User: I have a 76-residue minibinder designed against a peptide-methionine (R)-S-oxide reductase from Bacillota. How does it sit?

Target: MHPFRVAKSEEEWRQILSPEAYRCLRQRGTEPPFTNAYYHHKAEGVYVCGACGAALFSSSTKYESGSGWPSFTEPLSSQALQEDVDLRFGMTRREINCANCGGHIGHVFTDGPAPLGLRYCTNSAALMFKPLSTITLGMG

Starting design: QLSPIQLERFYYQLDHIFEYLKEKYGEKEADKITKLGAEKMGLKDKAFYTKPLSKKELKKAAKKFVKLYKKELKKR

Folding the sequences together gives this model.
């Protein structure tokens, strides 16, 4: 595992993060489907890591997957996420983590829409939405 | 058999069952119990992938998993 740019103790993370955000980001929990904050959310902006603030997804790649969790066709950049193999319960999944702090974001699947074919499935509790009006994306 | 989306819901239910069992039996046993229960019971019960289960329903499912696990141990 590569060292993360943002590193804090678990106690520090518990003090910063809400209990549900901590459970998802630090303990690899999954929030309930459909009733989470961003499943139906359609505003334009950027979804950042709820722990460290690193930009992870653009609203422009968000789509309605029917899964009950926020879904994106691709991350903001090739460096936004880190993947790990998840072998829990005897099954194989591709876990996605924030590359900046290691926080658990969700999983990526190959049942996404054309042309990329990928579905980045995320926990709302692991993300924080930033409207374009409150964010400078750094791209001018 | 299950779509990736149904499988995600299945994983969600299993994760919560596992956390309940981990507190009672420790991580190693909880993993064994959850794997066996998922394989033998979870895929047969449509509720595990068609709707979110309440905490009470997940606790009841966890108890069924333990019962199955104890039954299988006696066979071996």
């Amino acid at each position: 595992m590569h060292p993360f740019r943002v590193a804090k103790s678990e106690e520090e993370w518990r003090q910063i993060l809400s209990p549900e955000a901590y459970r998802c980001l630090r303990q690899r929990g999954t929030e309930p489907p459909f009733t989470n904050a961003y499943y139906h959310h359609k505003a334009e902006g950027v979804y950042v890591c709820g722990a460290c603030g690193a930009a992870l997804f653009s609203s422009s790649t968000k789509y309605e997957s029917g899964s009950g969790w926020p879904s994106f066709t691709e991350p903001l950049s090739s460096q936004a996420l880190q993947e790990d193999v998840d072998l829990r319960f005897g099954m194989t999944r591709r876990e996605i983590n924030c590359a900046n702090c290691g926080g658990h974001i969700g999983h990526v699947f190959t049942d996404g829409p054309a042309p990329l074919g990928l579905r980045y499935c995320t926990n709302s509790a692991a993300l924080m939405f930033k409207p374009l009006s409150t964010i400078t994306l750094g791209m001018g | 058999q299950l779509s990736p989306i149904q499988l995600e819901r299945f994983y969600y239910q299993l994760d919560h069952i596992f956390e309940y069992l981990k507190e009672k039996y420790g991580e190693k046993e909880a993993d064994k119990i959850t794997k066996l229960g998922a394989e033998k019971m979870g895929l047969k019960d449509k509720a595990f992938y068609t709707k979110p289960l309440s905490k009470k329903e997940l606790k009841k499912a966890a108890k069924k998993f333990v019962k199955l696990y104890k039954k299988e141990l006696k066979k071996r």

Reply: Mostly through its first helix. Binder E8 lies against target W69, F109 and C121 and forms a salt bridge with R119. Binder Y12 covers the target's T30 to P33 loop and W69, while binder D15 pairs with target R88. Both binder helices meet target F89.

All structures here are computed, and each binding change reflects how a prediction model rates the variant's interface, with nothing measured.

User: The first step changes D to E at position 15 and T to V at position 34. What happens?

Reply: Predicted affinity increases, and this becomes the parent sequence. Binder E15 keeps the salt bridge with target R88, and its longer side chain also hydrogen-bonds to target T30, backbone included. On helix 2, V34 gives target F89 a fully nonpolar neighbour. Either substitution could contribute.

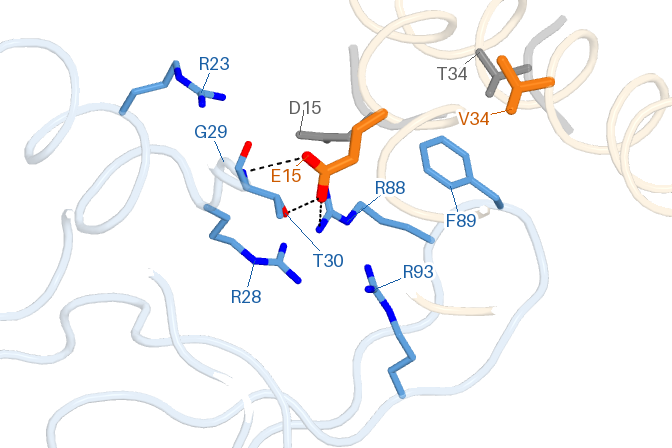
D to E at position 15 and T to V at position 34 near target T30, R88 and F89, with old side chains gray, new ones orange and target residues blue. Dashes in these pictures mark polar contacts in a single prediction; the text goes by what most predictions agree on, which may be fewer bonds.

User: What about R to E at position 9 and Y to W at position 11?

Reply: Predicted binding is reduced, so the parent stays. On helix 1, R9 touches target F34 and W69 and hydrogen-bonds to the G66 backbone, whereas E9 only grazes P33 and W69. Binder W11 meets target M91 and R93 just as tyrosine does. The reversed charge or the bulkier ring could be responsible.

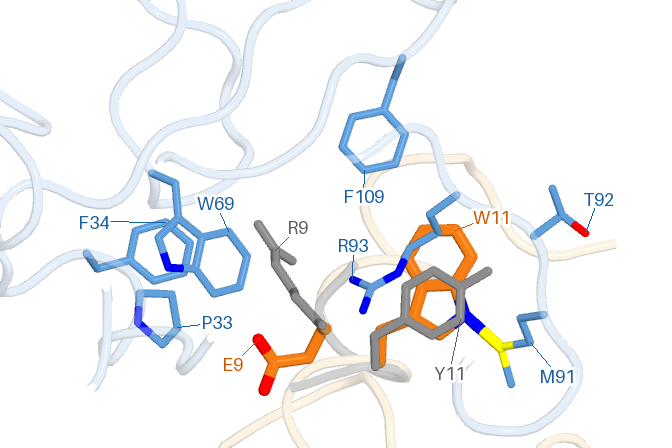
Y to W at position 11 and R to E at position 9, with target F34, W69, M91 and R93.

User: And Y to D at position 12, with P to V at position 52?

Reply: A predicted loss, and neither is kept. Aspartate still reaches target T30 and W69 but gives up E31, P32 and P33. Prolines stack well against aromatic rings, so a small charged group is probably a poor replacement. V52, in a binder loop, picks up target P33, while binder R9 loses its hold on target G66 and W69.

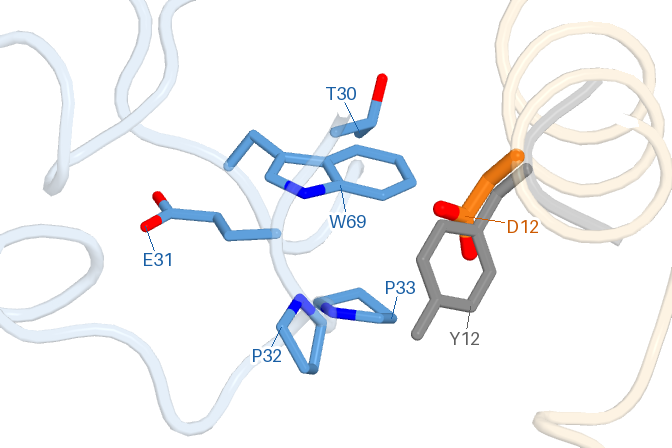
Y to D at position 12, with target T30 to P33 and W69.

User: Next is R to L at position 9 and F to L at position 10.

Reply: Predicted binding is improved, giving a new parent sequence. L9 only brushes target P33 and W69, so arginine's contacts appear dispensable, and position 10 has no stable contact either way. Binder P4 now reaches target F109 and binder E8 regains W69, having lost it in the first step. Helix 1 may settle better, but the substituted residues' own contacts don't explain the gain.

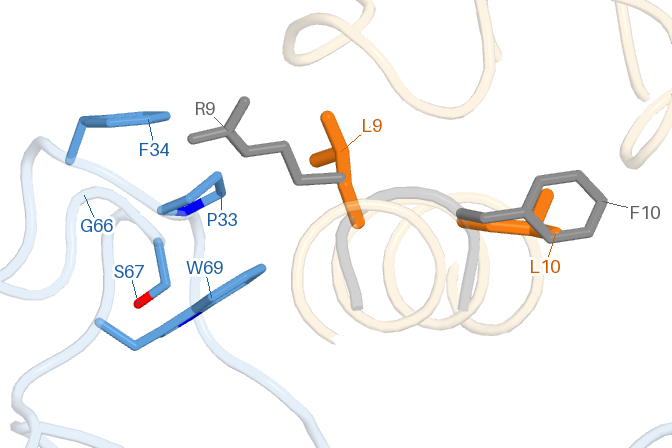
R to L at position 9 and F to L at position 10, with target P33, F34, G66 and W69.

User: How about E to Y at position 8 and L to E at position 14?

Reply: Predicted affinity decreases sharply, and the parent stands. The variant cannot be placed reliably, so its contacts are unknown. Tyrosine may crowd the site by target W69, F109 and C121 while giving up the R119 salt bridge. Glutamate at 14 puts a charge where leucine lies against target F89.

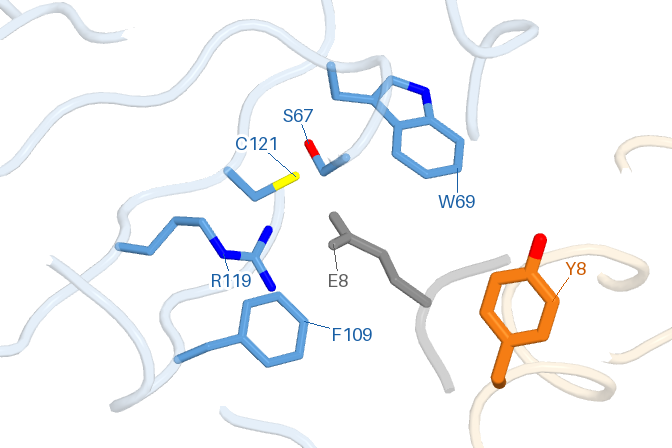
E to Y at position 8, laid onto the parent's pose, with target W69, F109, R119 and C121.

User: What follows from Y to F at position 11 and K to A at position 35?

Reply: A predicted gain, and both carry forward. Binder F11 keeps target M91 and R93 and adds F89, which A35 touches as lysine does. On helix 2, D31 now meets target F89 and hydrogen-bonds to its backbone, and L43 reaches M91. Shedding a hydroxyl and a long charged chain plausibly lets the binder close around this greasy loop.

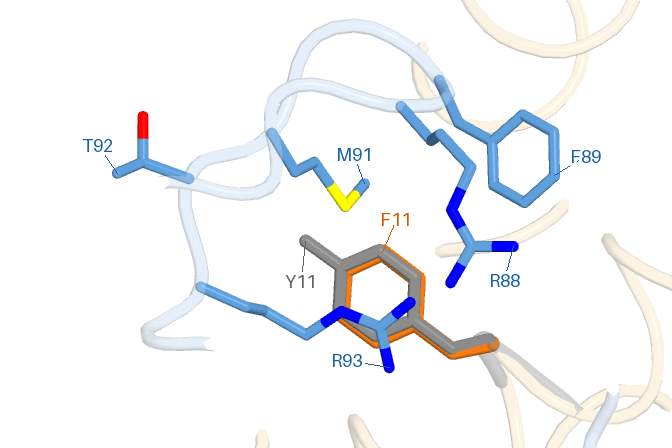
Y to F at position 11, with target F89, M91 and R93.

User: Then F to L at position 11 and D to E at position 31?

Reply: Predicted binding is reduced, and both are dropped. L11 touches the same target residues as phenylalanine, though without a flat ring. Binder E31 stays against target F89 but loses the backbone hydrogen bond, perhaps because it is too long. Binder E15 also slips off F89.

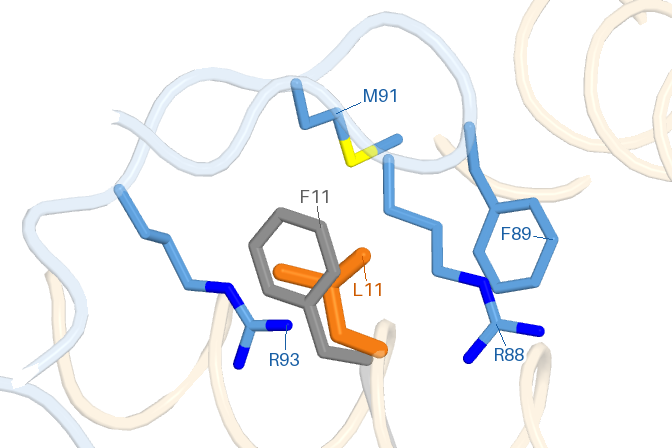
F to L at position 11, with target F89, M91 and R93.

User: What about I to K at position 5 and D to N at position 31?

Reply: Predicted affinity decreases, leaving the parent in place. Early in helix 1, I5 touches target S67; K5 adds a hydrogen bond to the S65 backbone but lies against the likewise positive R119. N31 keeps the bond to target F89's backbone without nestling against that residue. Binder L43 and P52 lose their contacts too, suggesting a looser fit.

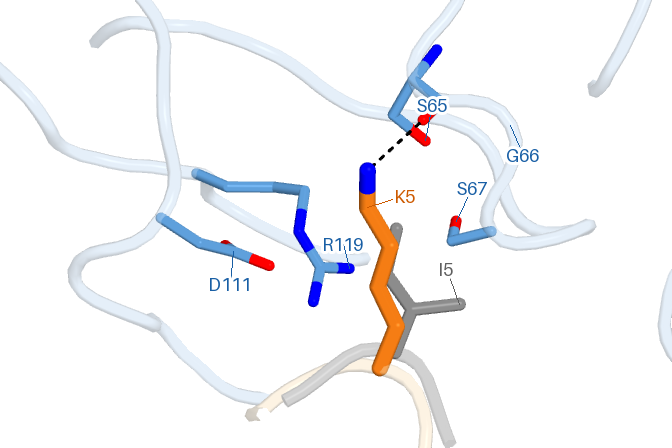
I to K at position 5, with target S65, S67 and R119.

User: And L to V at position 9, with Y to S at position 12?

Reply: A large predicted loss, so neither stays. Binder V9 makes contact with target W69, but S12 reaches only T30 and W69. As with aspartate, target E31 to P33 lose the tyrosine ring, which is the likelier cause.

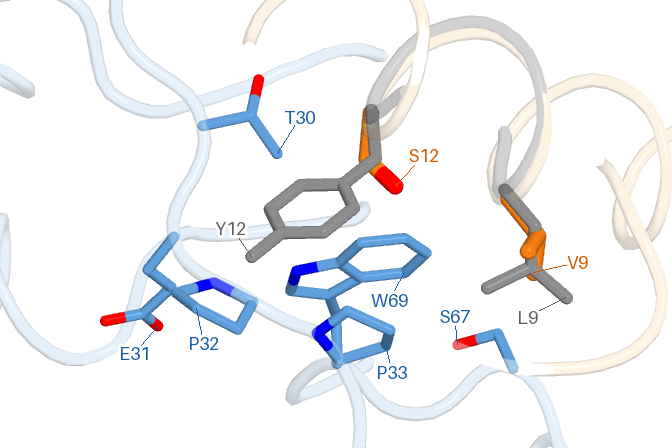
Y to S at position 12 and L to V at position 9, with target T30 to P33 and W69.

User: Suppose we take E to K at position 15 and V to I at position 34.

Reply: Predicted binding is greatly reduced, and the parent is retained. No dependable binding arrangement emerges. Lysine would replace glutamate's salt bridge with a positive charge facing target R88, so repulsion is a reasonable guess. Isoleucine's extra bulk beside target F89 could also matter.

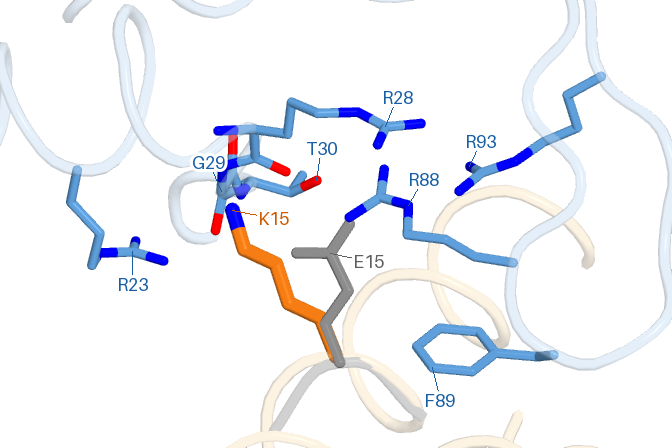
E to K at position 15, laid onto the parent's pose, with target R23, T30, R88 and R93.

User: What of I to K at position 5, E to Q at position 8 and D to N at position 31?

Reply: Predicted affinity decreases, and the variant is set aside. Binder Q8 trades the salt bridge with target R119 for a hydrogen bond and loses C121. K5 pairs with target D111 but sits near R119's like charge, while N31 keeps aspartate's contacts. The substitutions at 5 and 31 give a predicted loss without Q8 too, so glutamine need not be the cause.

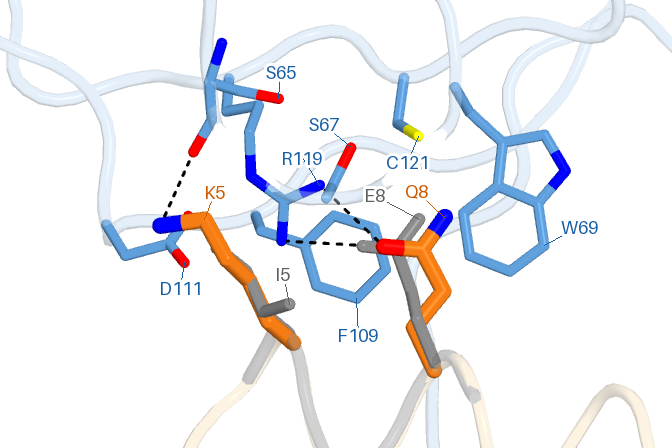
E to Q at position 8 and I to K at position 5, with target W69, D111, R119 and C121.

User: How do Y to N at position 12 and D to S at position 31 fare?

Reply: They bring a large predicted loss and are discarded. Binder N12 hydrogen-bonds to the backbone of target T30 and E31 and touches W69, but leaves P32 and P33. S31 makes no lasting contact, releasing target F89. The new polar bonds apparently cannot make up for these losses.

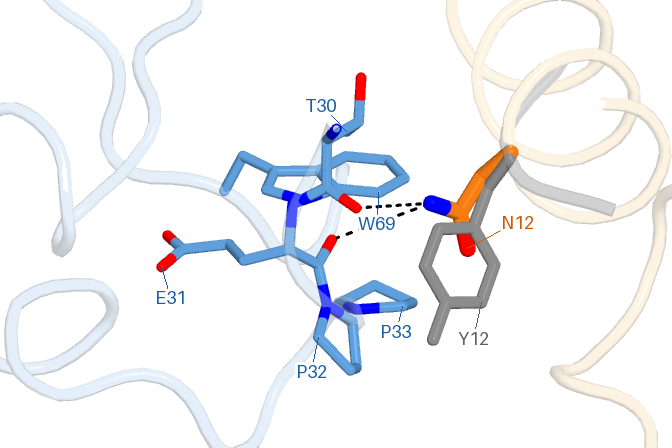
Y to N at position 12, with target T30 to P33 and W69.

User: Now F to I at position 11 and E to D at position 15?

Reply: Predicted binding is much reduced, so the parent holds. Binder D15 forms salt bridges with target R23 and R88 but loses the hydrogen bonds to T30, suggesting that charge alone is insufficient. I11 keeps phenylalanine's partners, yet binder D31 leaves target F89 and several binder leucines move against M91, as though the interface shifts.

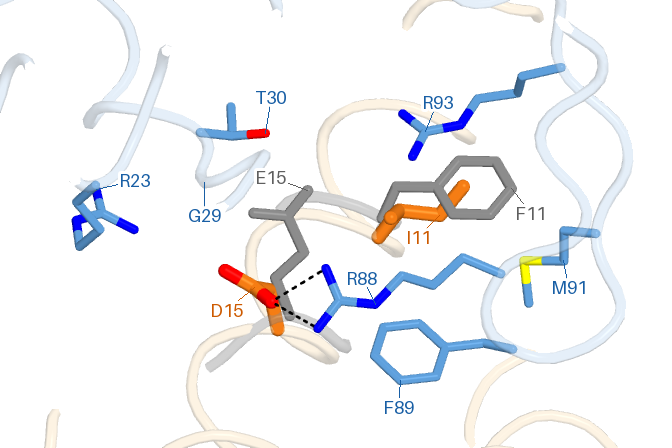
E to D at position 15 and F to I at position 11, with target R23, T30, R88, F89 and M91.

User: What about A to P at position 38 and L to W at position 43?

Reply: Predicted affinity decreases steeply, and neither is adopted. Both sit on helix 2, where A38 skims target M91 and L43 rests against it; neither replacement holds a contact. Proline may distort the helix, and tryptophan may not fit. Binder D31 also loses target F89, and E15 switches from target R88 to R23.

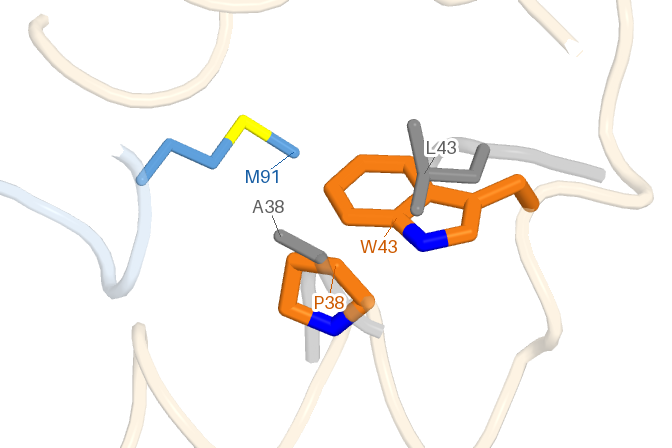
L to W at position 43 and A to P at position 38, with target M91.

User: Consider E to Q at position 8, L to I at position 14 and E to D at position 15.

Reply: That is a large predicted loss, and the parent remains. Binder Q8 keeps glutamate's neighbours, hydrogen-bonding to target R119, and I14 touches target F89 and M91. D15 pairs with target R88 and R93 but again misses T30. That recurring gap points toward the shorter acid, although it is not isolated here.

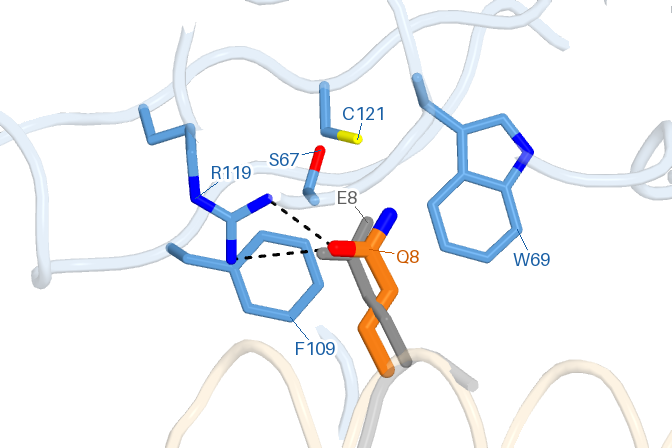
E to Q at position 8, with target W69, F109, R119 and C121.

User: And E to Q at position 8, Q to N at position 13 and H to Q at position 16?

Reply: Predicted binding is improved, making this the parent sequence. Q8 stays against target W69, F109 and C121 and hydrogen-bonds to R119, so a charge seems unnecessary there. Further along helix 1, position 13 remains out of contact, Q16 lightly touches target T30, and E15 adds target G29. These modest changes don't reveal which substitution helps.

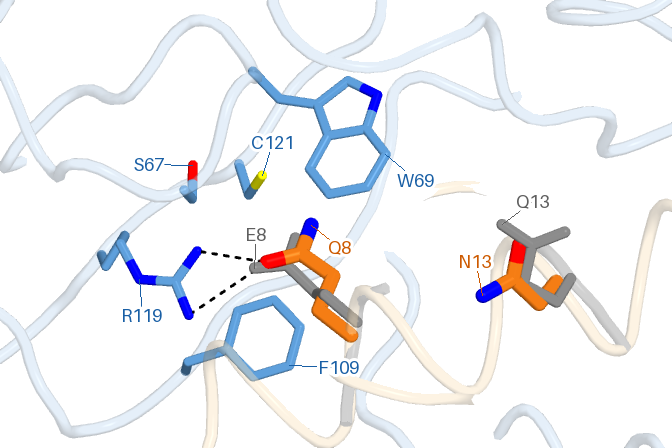
E to Q at position 8 and Q to N at position 13, with target W69, F109, R119 and C121.

User: What happens with I to K at position 5 and L to V at position 36?

Reply: Predicted binding is essentially unchanged, and the parent is kept. Binder K5 gains a salt bridge with target D111, possibly offset by nearby R119. Position 36, on helix 2, has no regular contact with either residue. This hints that N31 drives the earlier losses involving K5, though the parent differs.

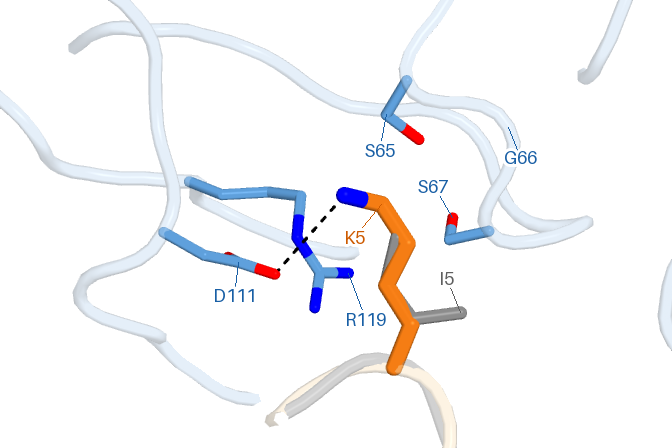
I to K at position 5, with target S65 to S67, D111 and R119.

User: How about I to M at position 5, Y to I at position 12 and V to I at position 34?

Reply: Predicted affinity decreases greatly, and none is kept. The model finds no trustworthy placement. Losing the ring over the target's prolines fits the other results at position 12, but I34 also appears in an earlier unplaced variant, and the effect of M5 near target S67 is unknown.

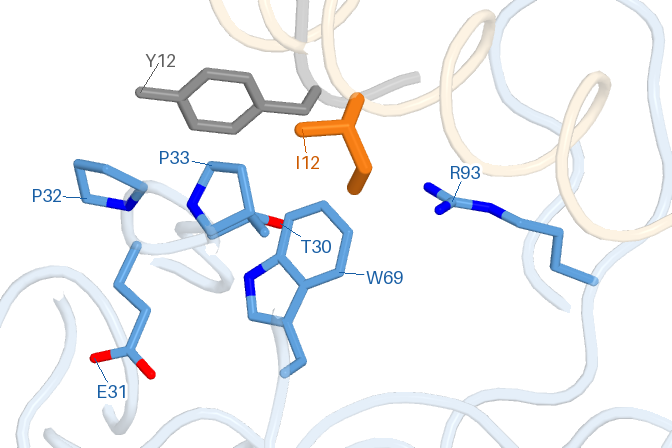
Y to I at position 12, with target T30 to P33 and W69.

User: Which design comes out best?

Reply: The parent sequence that introduces Q8, N13 and Q16, which also carries L9, L10, F11, E15, V34 and A35. Its predicted binding is greatly improved over the start, with a confidently modelled interface.

Final design: QLSPIQLQLLFYNLEQIFEYLKEKYGEKEADKIVALGAEKMGLKDKAFYTKPLSKKELKKAAKKFVKLYKKELKKR

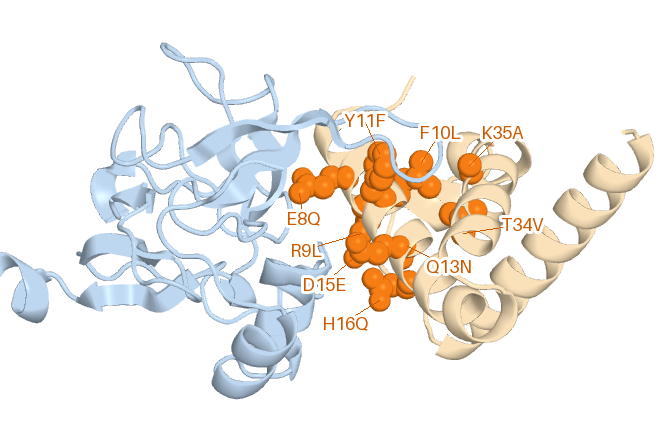
The whole final complex, with the target pale blue, the binder pale orange and side chains that differ from the start as orange spheres.

User: So what does this target want from a binder?

Reply: Substitutions come in groups, so individual preferences are inferences. On helix 1, the predictions favor tyrosine at 12 across target T30 to P33 and W69, and glutamate at 15, long enough to join T30 and R88. Position 8 suits glutamine or glutamate, lying against target W69, F109 and C121 while bonding to R119.

Around target F89 and M91, they favor nonpolar binder residues: F11, L14, V34, A35 and L43, with D31 bonding to the F89 backbone. Position 5 seems more tolerant.

They disfavor giving up the ring at 11 or 12, shortening or reversing the acid at 15, and replacing D31. Tyrosine at 8, a charge at 14, isoleucine at 34, proline at 38 and tryptophan at 43 each appear only in large predicted losses.